Designing a minibinder for a transglutaminase-like superfamily protein

This site on a transglutaminase-like superfamily protein mixes hydrophobic side chains with polar groups and charges of both signs. A binder must cover the oily patches without burying a charge or hydrogen-bonding group that has no partner. Ours has 63 residues, forming a leading loop and two helices.

Target sequence: MSLEFLNIANLLTKNQTLNQKIITLFYTVRDIPYGNIGSRNAIDVYKQNKGTCSGKHALLKELYVAIGVEVKEFIVMHSFNEIGVDFPKKVQQILDNTNIVDPHNFIKIKVNNQWLTIDATWNLQLKQFNFPINEIWNGNKSMPISVKCTNEVYETTQPEKLKKELIQKLPKKVQNQRLLFLKECTKWLDSV

Starting binder: DDDDDDENLTIEEIIHLAWHARSLMRSLEEAIEQGDIEAAEEIYPFADNALSIIYRALRRAAQ

This is the structural model for those sequences.
């Protein structure tokens, strides 16, 4: 148990019931602006107030673990070409030329002896661009995964190791175009 | 000890609470725009709690 994440969780959820704490922490992490900061470290995401699905879910997992909630970590393969987002022309051109496959992080948490799917990837300001945001959650049901899922889903205790392995299996050109896409997407999202 | 934490918050902790409160207010606004009054009523106490903590912390810091 990390004292640092316990202190953060307590700051954000003071005087709340466990169920209220669970909801509060979802909204906190969900609305951290989406963007690539070069780190997937949970504390960096919190301190810089920015992260991708990888770092945001690492942070959410640490916060949930700190308040005694059981967490399982998952990866699902998806294509950004199928997500339905209104990308600007510069970003869309990358998608038009290459199928950008990406391993997507999400988690499940145990609430009332049931495992609920949690996906806090997209911040609410991105609604204007048709991101598939989990806008409202009351804590009693699974939410949809925030990408167009394939059947390629993995439970893992080492999600970053698995993501690296999955990315390395892609053709080198696709790997390079994926990095370009993420960089240009972050530039765009920083400007909005 | 823990009960006094919001009275002795650092400026950085207050900033993070402010970011949190802003996100809750955005969620509340969105629920209202969708006409989902039930969701808005569920979100409101979270926003109120965050703002209350900020208010108490700011008053303490101004001393």
């Amino acid at each position: 148990m990390s004292l640092e994440f316990l202190n953060i969780a307590n700051l954000l959820t003071k005087n709340q019931t466990l169920n209220q704490k669970i909801i509060t922490l979802f909204y906190t992490v969900r609305d951290i602006p989406y963007g690539n900061i070069g780190s997937r470290n949970a504390i960096d995401v919190y301190k810089q107030n920015k992260g991708t699905c990888s770092g945001k879910h690492a942070l959410l997992k640490e916060l949930y673990v700190a308040i005694g909630v059981e967490v399982k970590e998952f990866i699902v393969m998806h294509s950004f070409n199928e997500i339905g987002v209104d990308f600007p022309k510069k970003v869309q051109q990358i998608l038009d030329n290459t199928n950008i496959v990406d391993p997507h992080n999400f988690i499940k948490i145990k609430v009332n002896n049931q495992w609920l799917t949690i996906d806090a990837t997209w911040n609410l300001q991105l609604k204007q661009f048709n991101f598939p945001i989990n806008e409202i959650w009351n804590g009693n049901k699974s939410m949809p995964i925030s990408v167009k899922c394939t059947n390629e889903v993995y439970e893992t205790t080492q999600p970053e190791k698995l993501k690296k392995e999955l990315i390395q299996k892609l053709p080198k050109k696709v790997q390079n175009q994926r990095l370009l896409f993420l960089k240009e997407c972050t530039k765009w999202l920083d400007s909005v | 000890d823990d009960d006094d934490d919001d009275e002795n918050l650092t400026i950085e902790e207050i900033i993070h609470l402010a970011w949190h409160a802003r996100s809750l207010m955005r969620s509340l606004e969105e629920a209202i725009e969708q006409g989902d009054i039930e969701a808005a009523e569920e979100i409101y106490p979270f926003a109120d709690n965050a703002l209350s903590i900020i208010y108490r912390a700011l008053r303490r810091a101004a001393q």

Every structure and outcome here is computed, not measured. Mutations are always in the binder, and each mutant is made from and compared with the baseline, the best design so far.

Problem: What happens to predicted binding with S23A and A39M?

Solution: It improves greatly, and this mutant becomes the baseline. In helix 1, the binder's S23 rests against target D31, whereas alanine only grazes that area. In helix 2, methionine extends position 39's contact from target I136 to N138 as well. Shedding a hydroxyl and covering more hydrophobic surface could both help, but their effects are not separated.

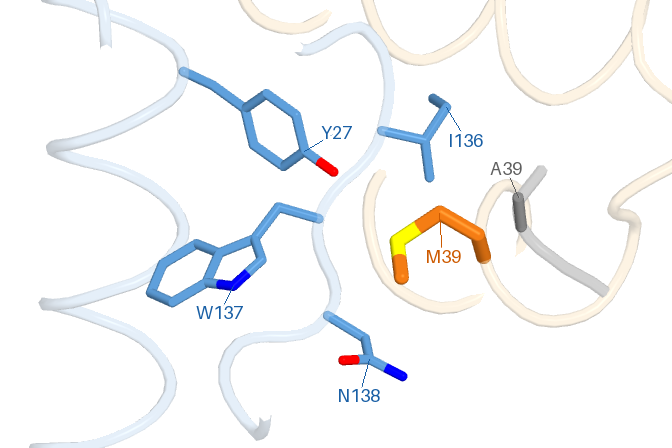
A39M near target Y27, I136, W137 and N138, with the old side chain gray, the new one orange and target residues blue. Only one of the repeated predictions is pictured each time, with dashes for its possible hydrogen bonds; the description keeps to bonds found in a majority of the models.

Problem: Which is predicted to bind more tightly, the D6Q/E13M mutant or the baseline?

Solution: The baseline, by far. The binder docks differently: position 13 in helix 1 leaves target L11 for L124, E135 and I136, and loop position 6 brushes target K127 instead of K14. Losing two negative charges may disfavor the original placement.

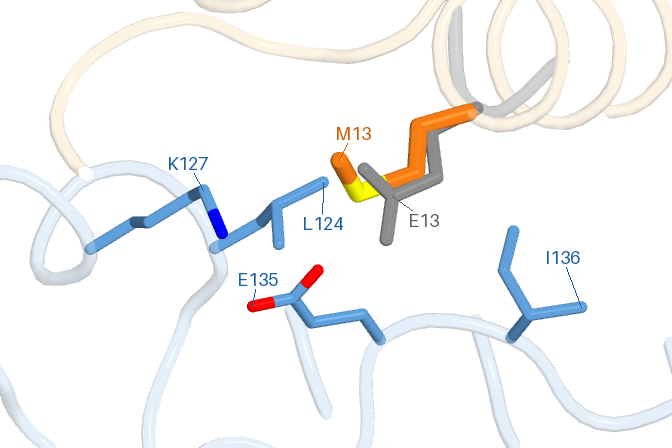
E13M near target L124, K127, E135 and I136, with the old binder laid onto the new pose.

Problem: Is the D6E/L24R/I43E mutant expected to hold the target as well as the baseline?

Solution: No, far less well, and no reliable docking emerges. The binder's L24 and I43, one from each helix, both lie against target Y27. Putting charges into that hydrophobic contact is a likelier cause than the conservative loop mutation.

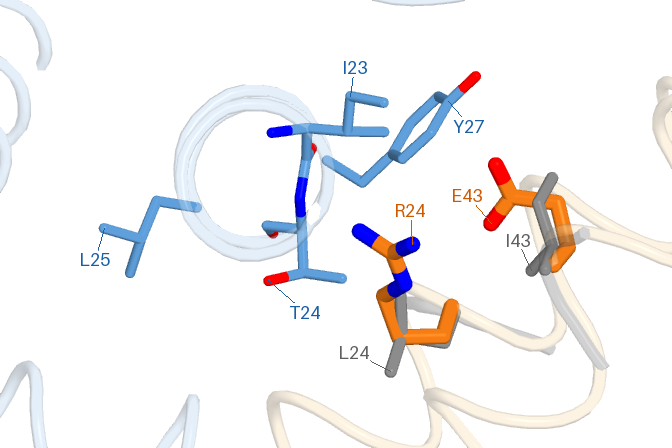
L24R and I43E near target I23, T24, L25 and Y27, with the mutant laid onto the earlier pose.

Problem: What do R26K, E30R and Q34M, all in helix 1, do to predicted binding?

Solution: It weakens. The binder's R26 forms a salt bridge with target D31 and a hydrogen bond with Q125, and lysine keeps neither. Arginine at 30 pairs with target E135 but sits near positive K127, swapping one repulsion for another. Methionine at 34 touches target I136 but gives up glutamine's hydrogen bond to E135.

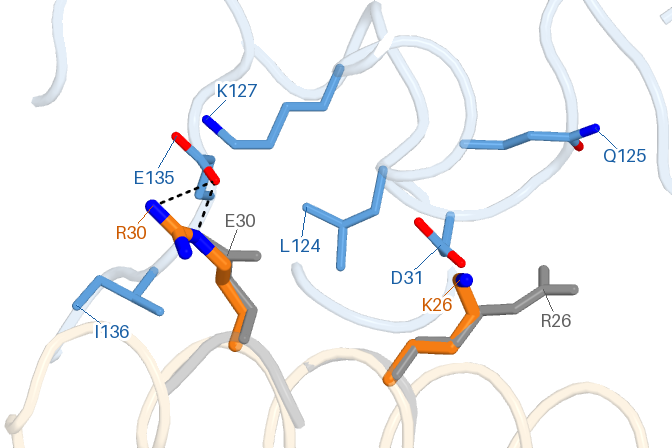
E30R and R26K near target D31, L124, Q125, K127, E135 and I136.

Problem: Between the R26Q/E42D mutant and the baseline, which has the tighter predicted binding?

Solution: The baseline, by a wide margin; the mutant's placement is uncertain. The binder's E42 has no lasting target contact, so suspicion falls on R26Q, which removes the charge paired with target D31. Aspartate could also destabilize helix 2.

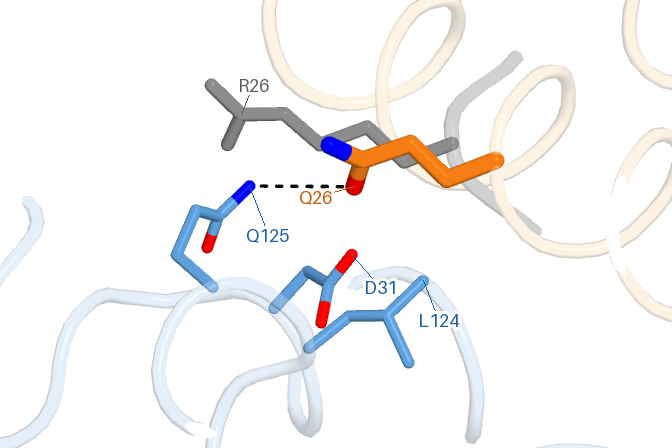
R26Q near target D31, L124 and Q125.

Problem: Does the F46A mutant keep its predicted grip?

Solution: Yes, and improves on it, becoming the baseline. The binder's F46 in helix 2 lies against target Q16, Q20 and T24, while alanine only skims Q16 and T24. Elsewhere, binder M39 reaches target Y27, and binder N49 hydrogen-bonds to the backbone of target K14. Removing the ring may let the helix settle differently.

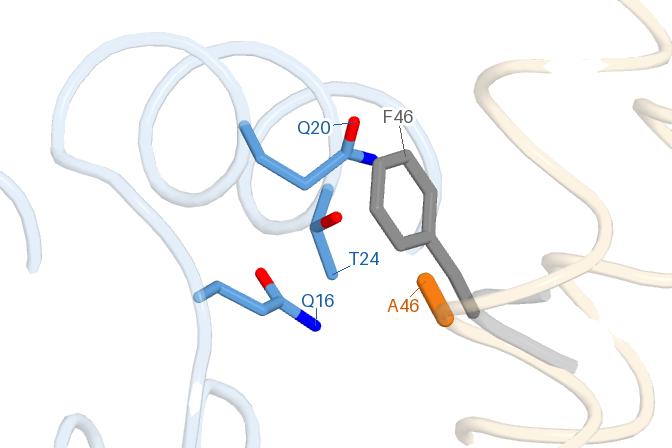
F46A near target Q16, Q20 and T24.

Problem: How does predicted binding respond to D6Y, W19I and H20Y?

Solution: It falls sharply, with no dependable pose. In the baseline, binder D6 pairs with target K14, W19 rests on target N49, and H20 hydrogen-bonds to target T28 and the L12 backbone. Tyrosine probably cannot reproduce histidine's geometry, though any of these mutations could contribute.

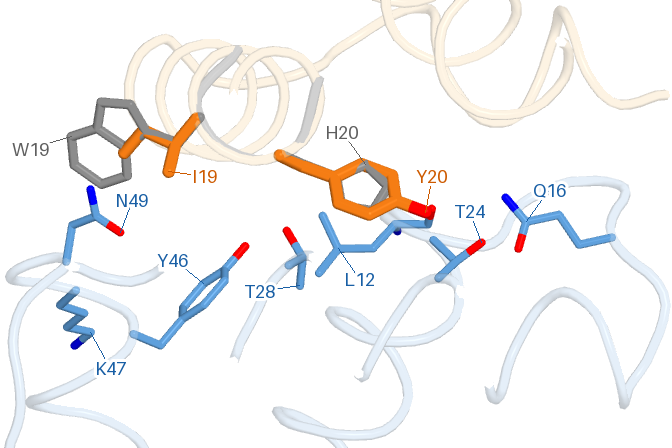
H20Y and W19I near target L12, T28, Y46 and N49, with the mutant laid onto the earlier pose.

Problem: Compare W19H alone with the baseline: which is modelled to bind more tightly?

Solution: Neither; they look equivalent, and the baseline stays. Histidine rests against target N49 as tryptophan does, so this helix 1 contact apparently does not need the larger ring.

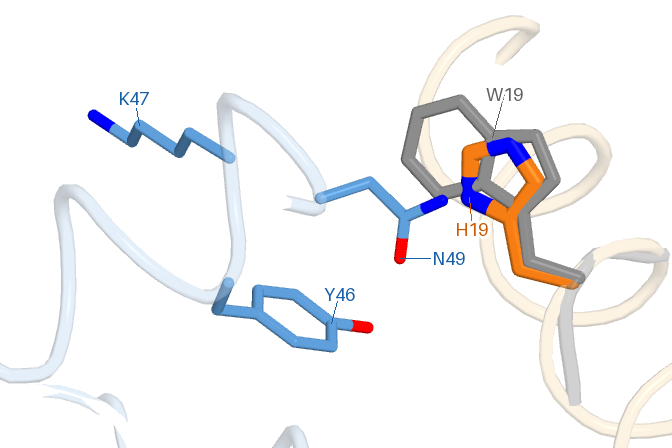
W19H near target Y46, K47 and N49.

Problem: Is the W19H/E30A/A46W mutant predicted to hold on as well?

Solution: Yes, and better still, so all three mutations carry forward. Alanine at 30 keeps contact with target L124 and I136, losing a salt bridge to K127 but also a repulsion from E135. Tryptophan at 46 spreads over target Q20, I23 and T24. Since W19H alone is neutral, the gain probably comes from one or both of the others. With alanine earlier beating phenylalanine at 46, size alone does not explain that position.

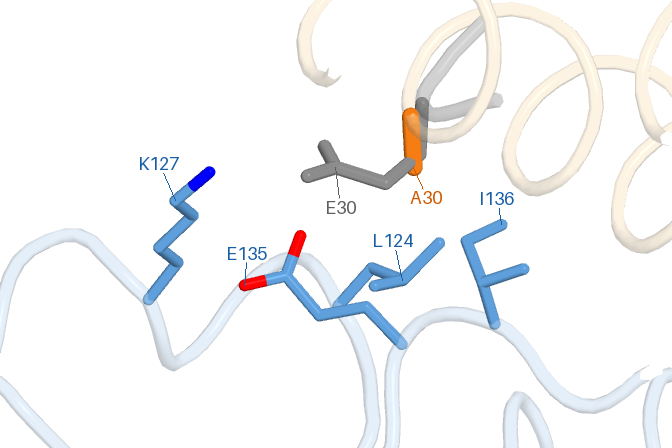
E30A near target L124, K127, E135 and I136.

Problem: What happens to computed binding with R60K?

Solution: Essentially nothing, and the baseline stays. Neither side chain, near the end of helix 2, makes sustained contact with the target, and the charge is preserved.

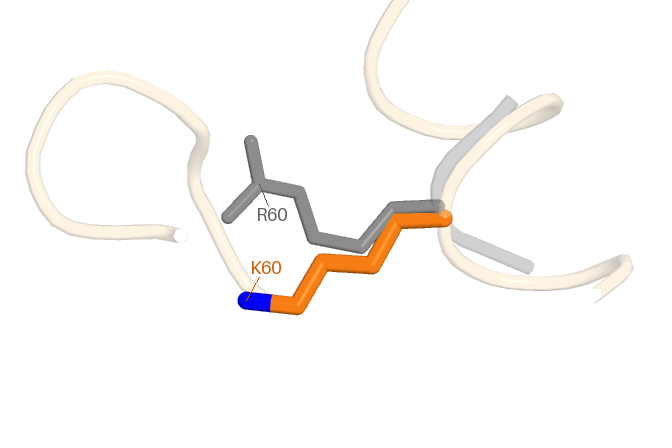
R60K, with no target residue close enough to draw.

Problem: Which do the predictions favor, the L9I/E13R mutant or the baseline?

Solution: The baseline, strongly; the mutant has no convincing pose. Binder L9 in the loop and E13 in helix 1 both lean on target L11. Altered branching or reversed charge may disturb that contact, and both mutants that replace E13 fare badly.

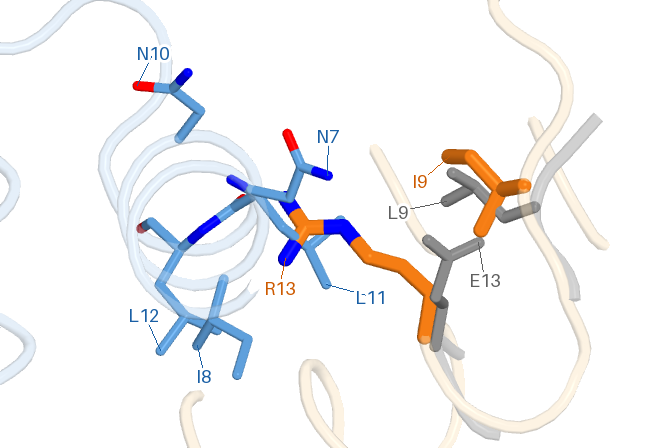
E13R and L9I near target I8, N10, L11 and L12, with the mutant laid onto the earlier pose.

Problem: Does the modelled grip survive A23Y and I43Y?

Solution: No, it is far weaker and the docking is uncertain. Binder A23 just grazes target Y27, T28 and D31, and binder I43 lies against Y27. Bulky rings plausibly crowd this area and push the helices away.

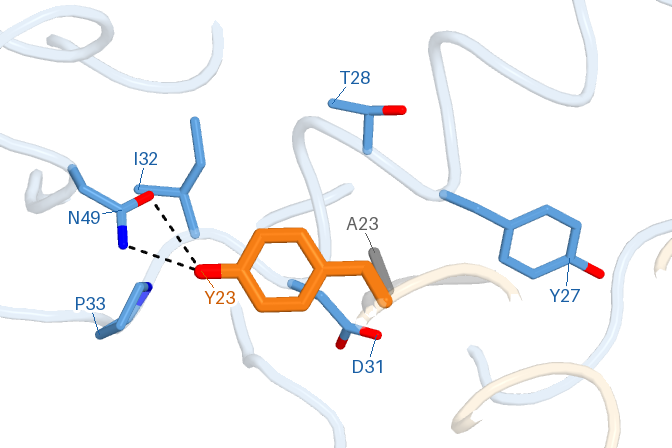
A23Y near target Y27, T28, D31 and N49.

Problem: What do S27A and Q34H do to predicted binding?

Solution: It is roughly unchanged, and neither is kept. Alanine at 27 still touches target Y27 but loses serine's hydrogen bond to R30. Histidine at 34 preserves the hydrogen bond to target E135 and adds contact with I136. Small gains and losses may cancel.

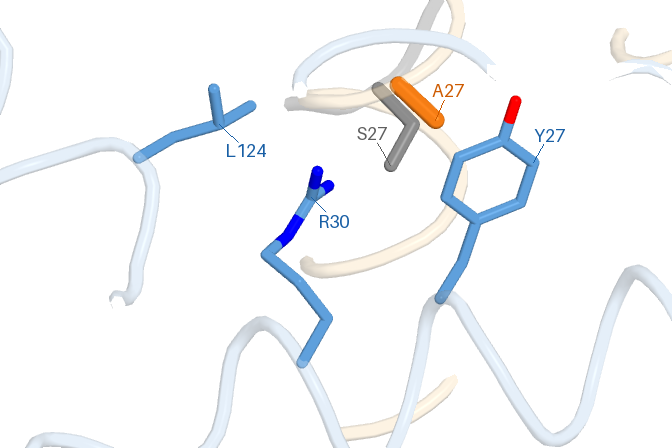
S27A near target Y27, R30 and L124.

Problem: Which is expected to bind more tightly, the E41L mutant or the baseline?

Solution: They are about level, so the baseline stands. Position 41 in helix 2 stays clear of the target, so leucine finds nothing there to cover.

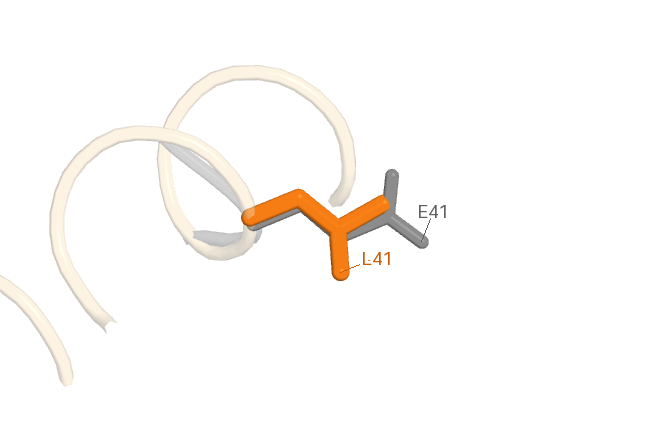
E41L, with no target residue close enough to draw.

Problem: Is the E12K/L24Y mutant predicted to hold on as firmly?

Solution: No, much less firmly, with no trustworthy placement. Binder E12 in helix 1 lightly touches target K47, so lysine could bring repulsion. Binder L24 fits against target T24 and Y27, where tyrosine may be too large and polar.

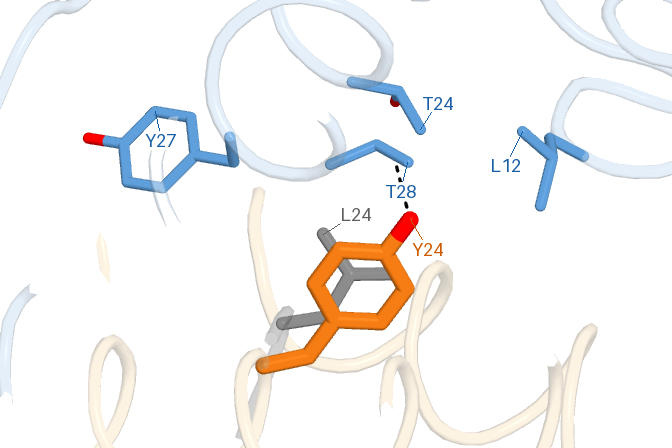
L24Y near target L12, T24, Y27 and T28.

Problem: How does predicted binding change with S27A and R60K?

Solution: Hardly at all, and the baseline remains. The hydrogen bond to target R30 goes again, while position 60 stays out of contact. As R60K alone is neutral, the serine hydroxyl seems dispensable.

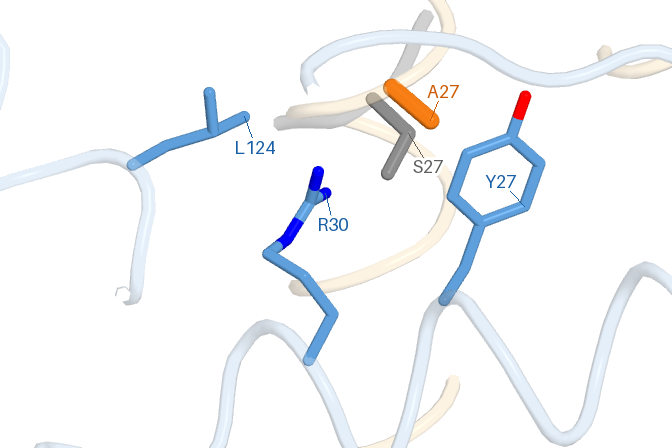
S27A near target Y27, R30 and L124.

Problem: Which has the stronger computed binding, the S27A/N49D mutant or the baseline?

Solution: Neither, and the baseline is retained. Besides the bond to target R30, this mutant loses the one from binder N49 to the backbone of target K14. Neither seems essential, though new contacts, such as binder L17 with target L12, may compensate.

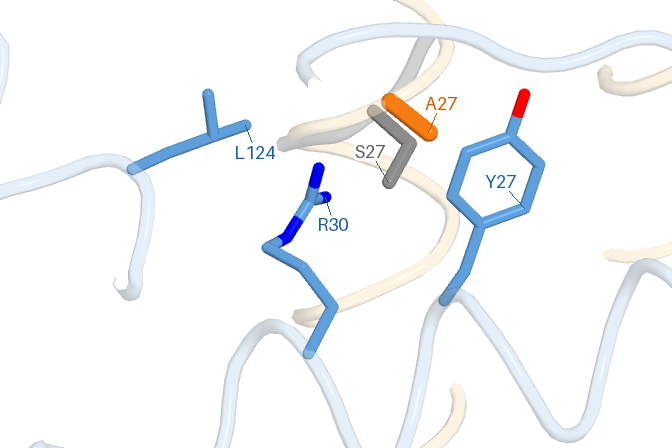
S27A near target Y27, R30 and L124.

Problem: Does the A23S/M39A/W46F mutant keep the baseline's predicted hold?

Solution: No, it holds far less well. Restoring these starting residues shifts the pose. Serine at 23 hydrogen-bonds to target N49, alanine at 39 only skims I136 and its neighbors, and phenylalanine at 46 slides from Q20 toward Y27. Binder H20 loses its bond to the target L12 backbone. The restored positions appear to matter as a group, though their shares are unknown.

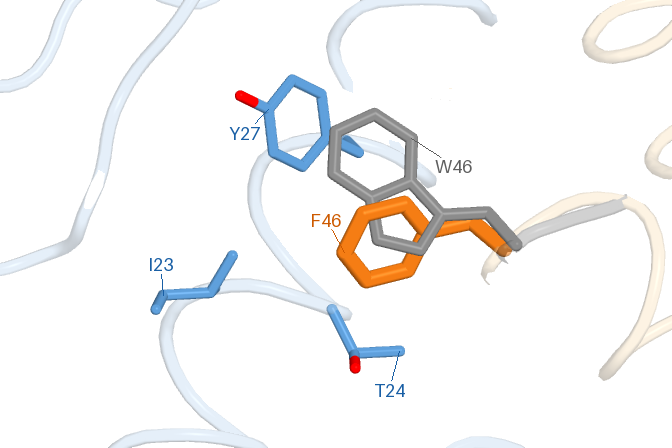
W46F near target I23, T24 and Y27, with the old binder laid onto the new pose.

The best design overall carries W19H, S23A, E30A, A39M and F46W relative to the start. It is predicted to bind far better, with a confidently modelled interface.

Final binder: DDDDDDENLTIEEIIHLAHHARALMRSLEAAIEQGDIEMAEEIYPWADNALSIIYRALRRAAQ

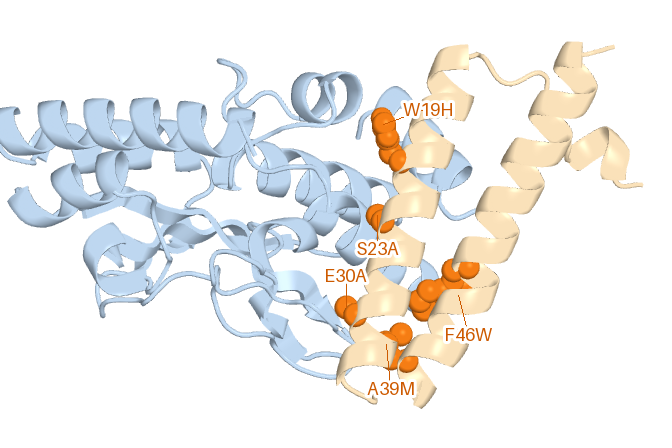
The final complex, with the target pale blue, the binder pale orange and side chains that differ from the start as orange spheres.

The predictions favor a hydrophobic center on the binder: L24 and I43 against target Y27, M39 against target I136, and small alanines at 23 and 30. Tryptophan at 46 covers target Q20, I23 and T24 in the best design, while phenylalanine looks less suitable. Around this center, they favor keeping binder R26 for target D31 and Q125, H20 for target T28 and the L12 backbone, and L9 and E13 beside target L11. Glutamine or histidine at 34 can hydrogen-bond to target E135.

Binder positions 19, 27, 41, 49 and 60 tolerate the replacements seen in the neutral mutants. The predictions argue against charges or tyrosines at 24 and 43, bulk at 23, and replacing E13, H20 or R26, though each warning rests on mutants with several mutations.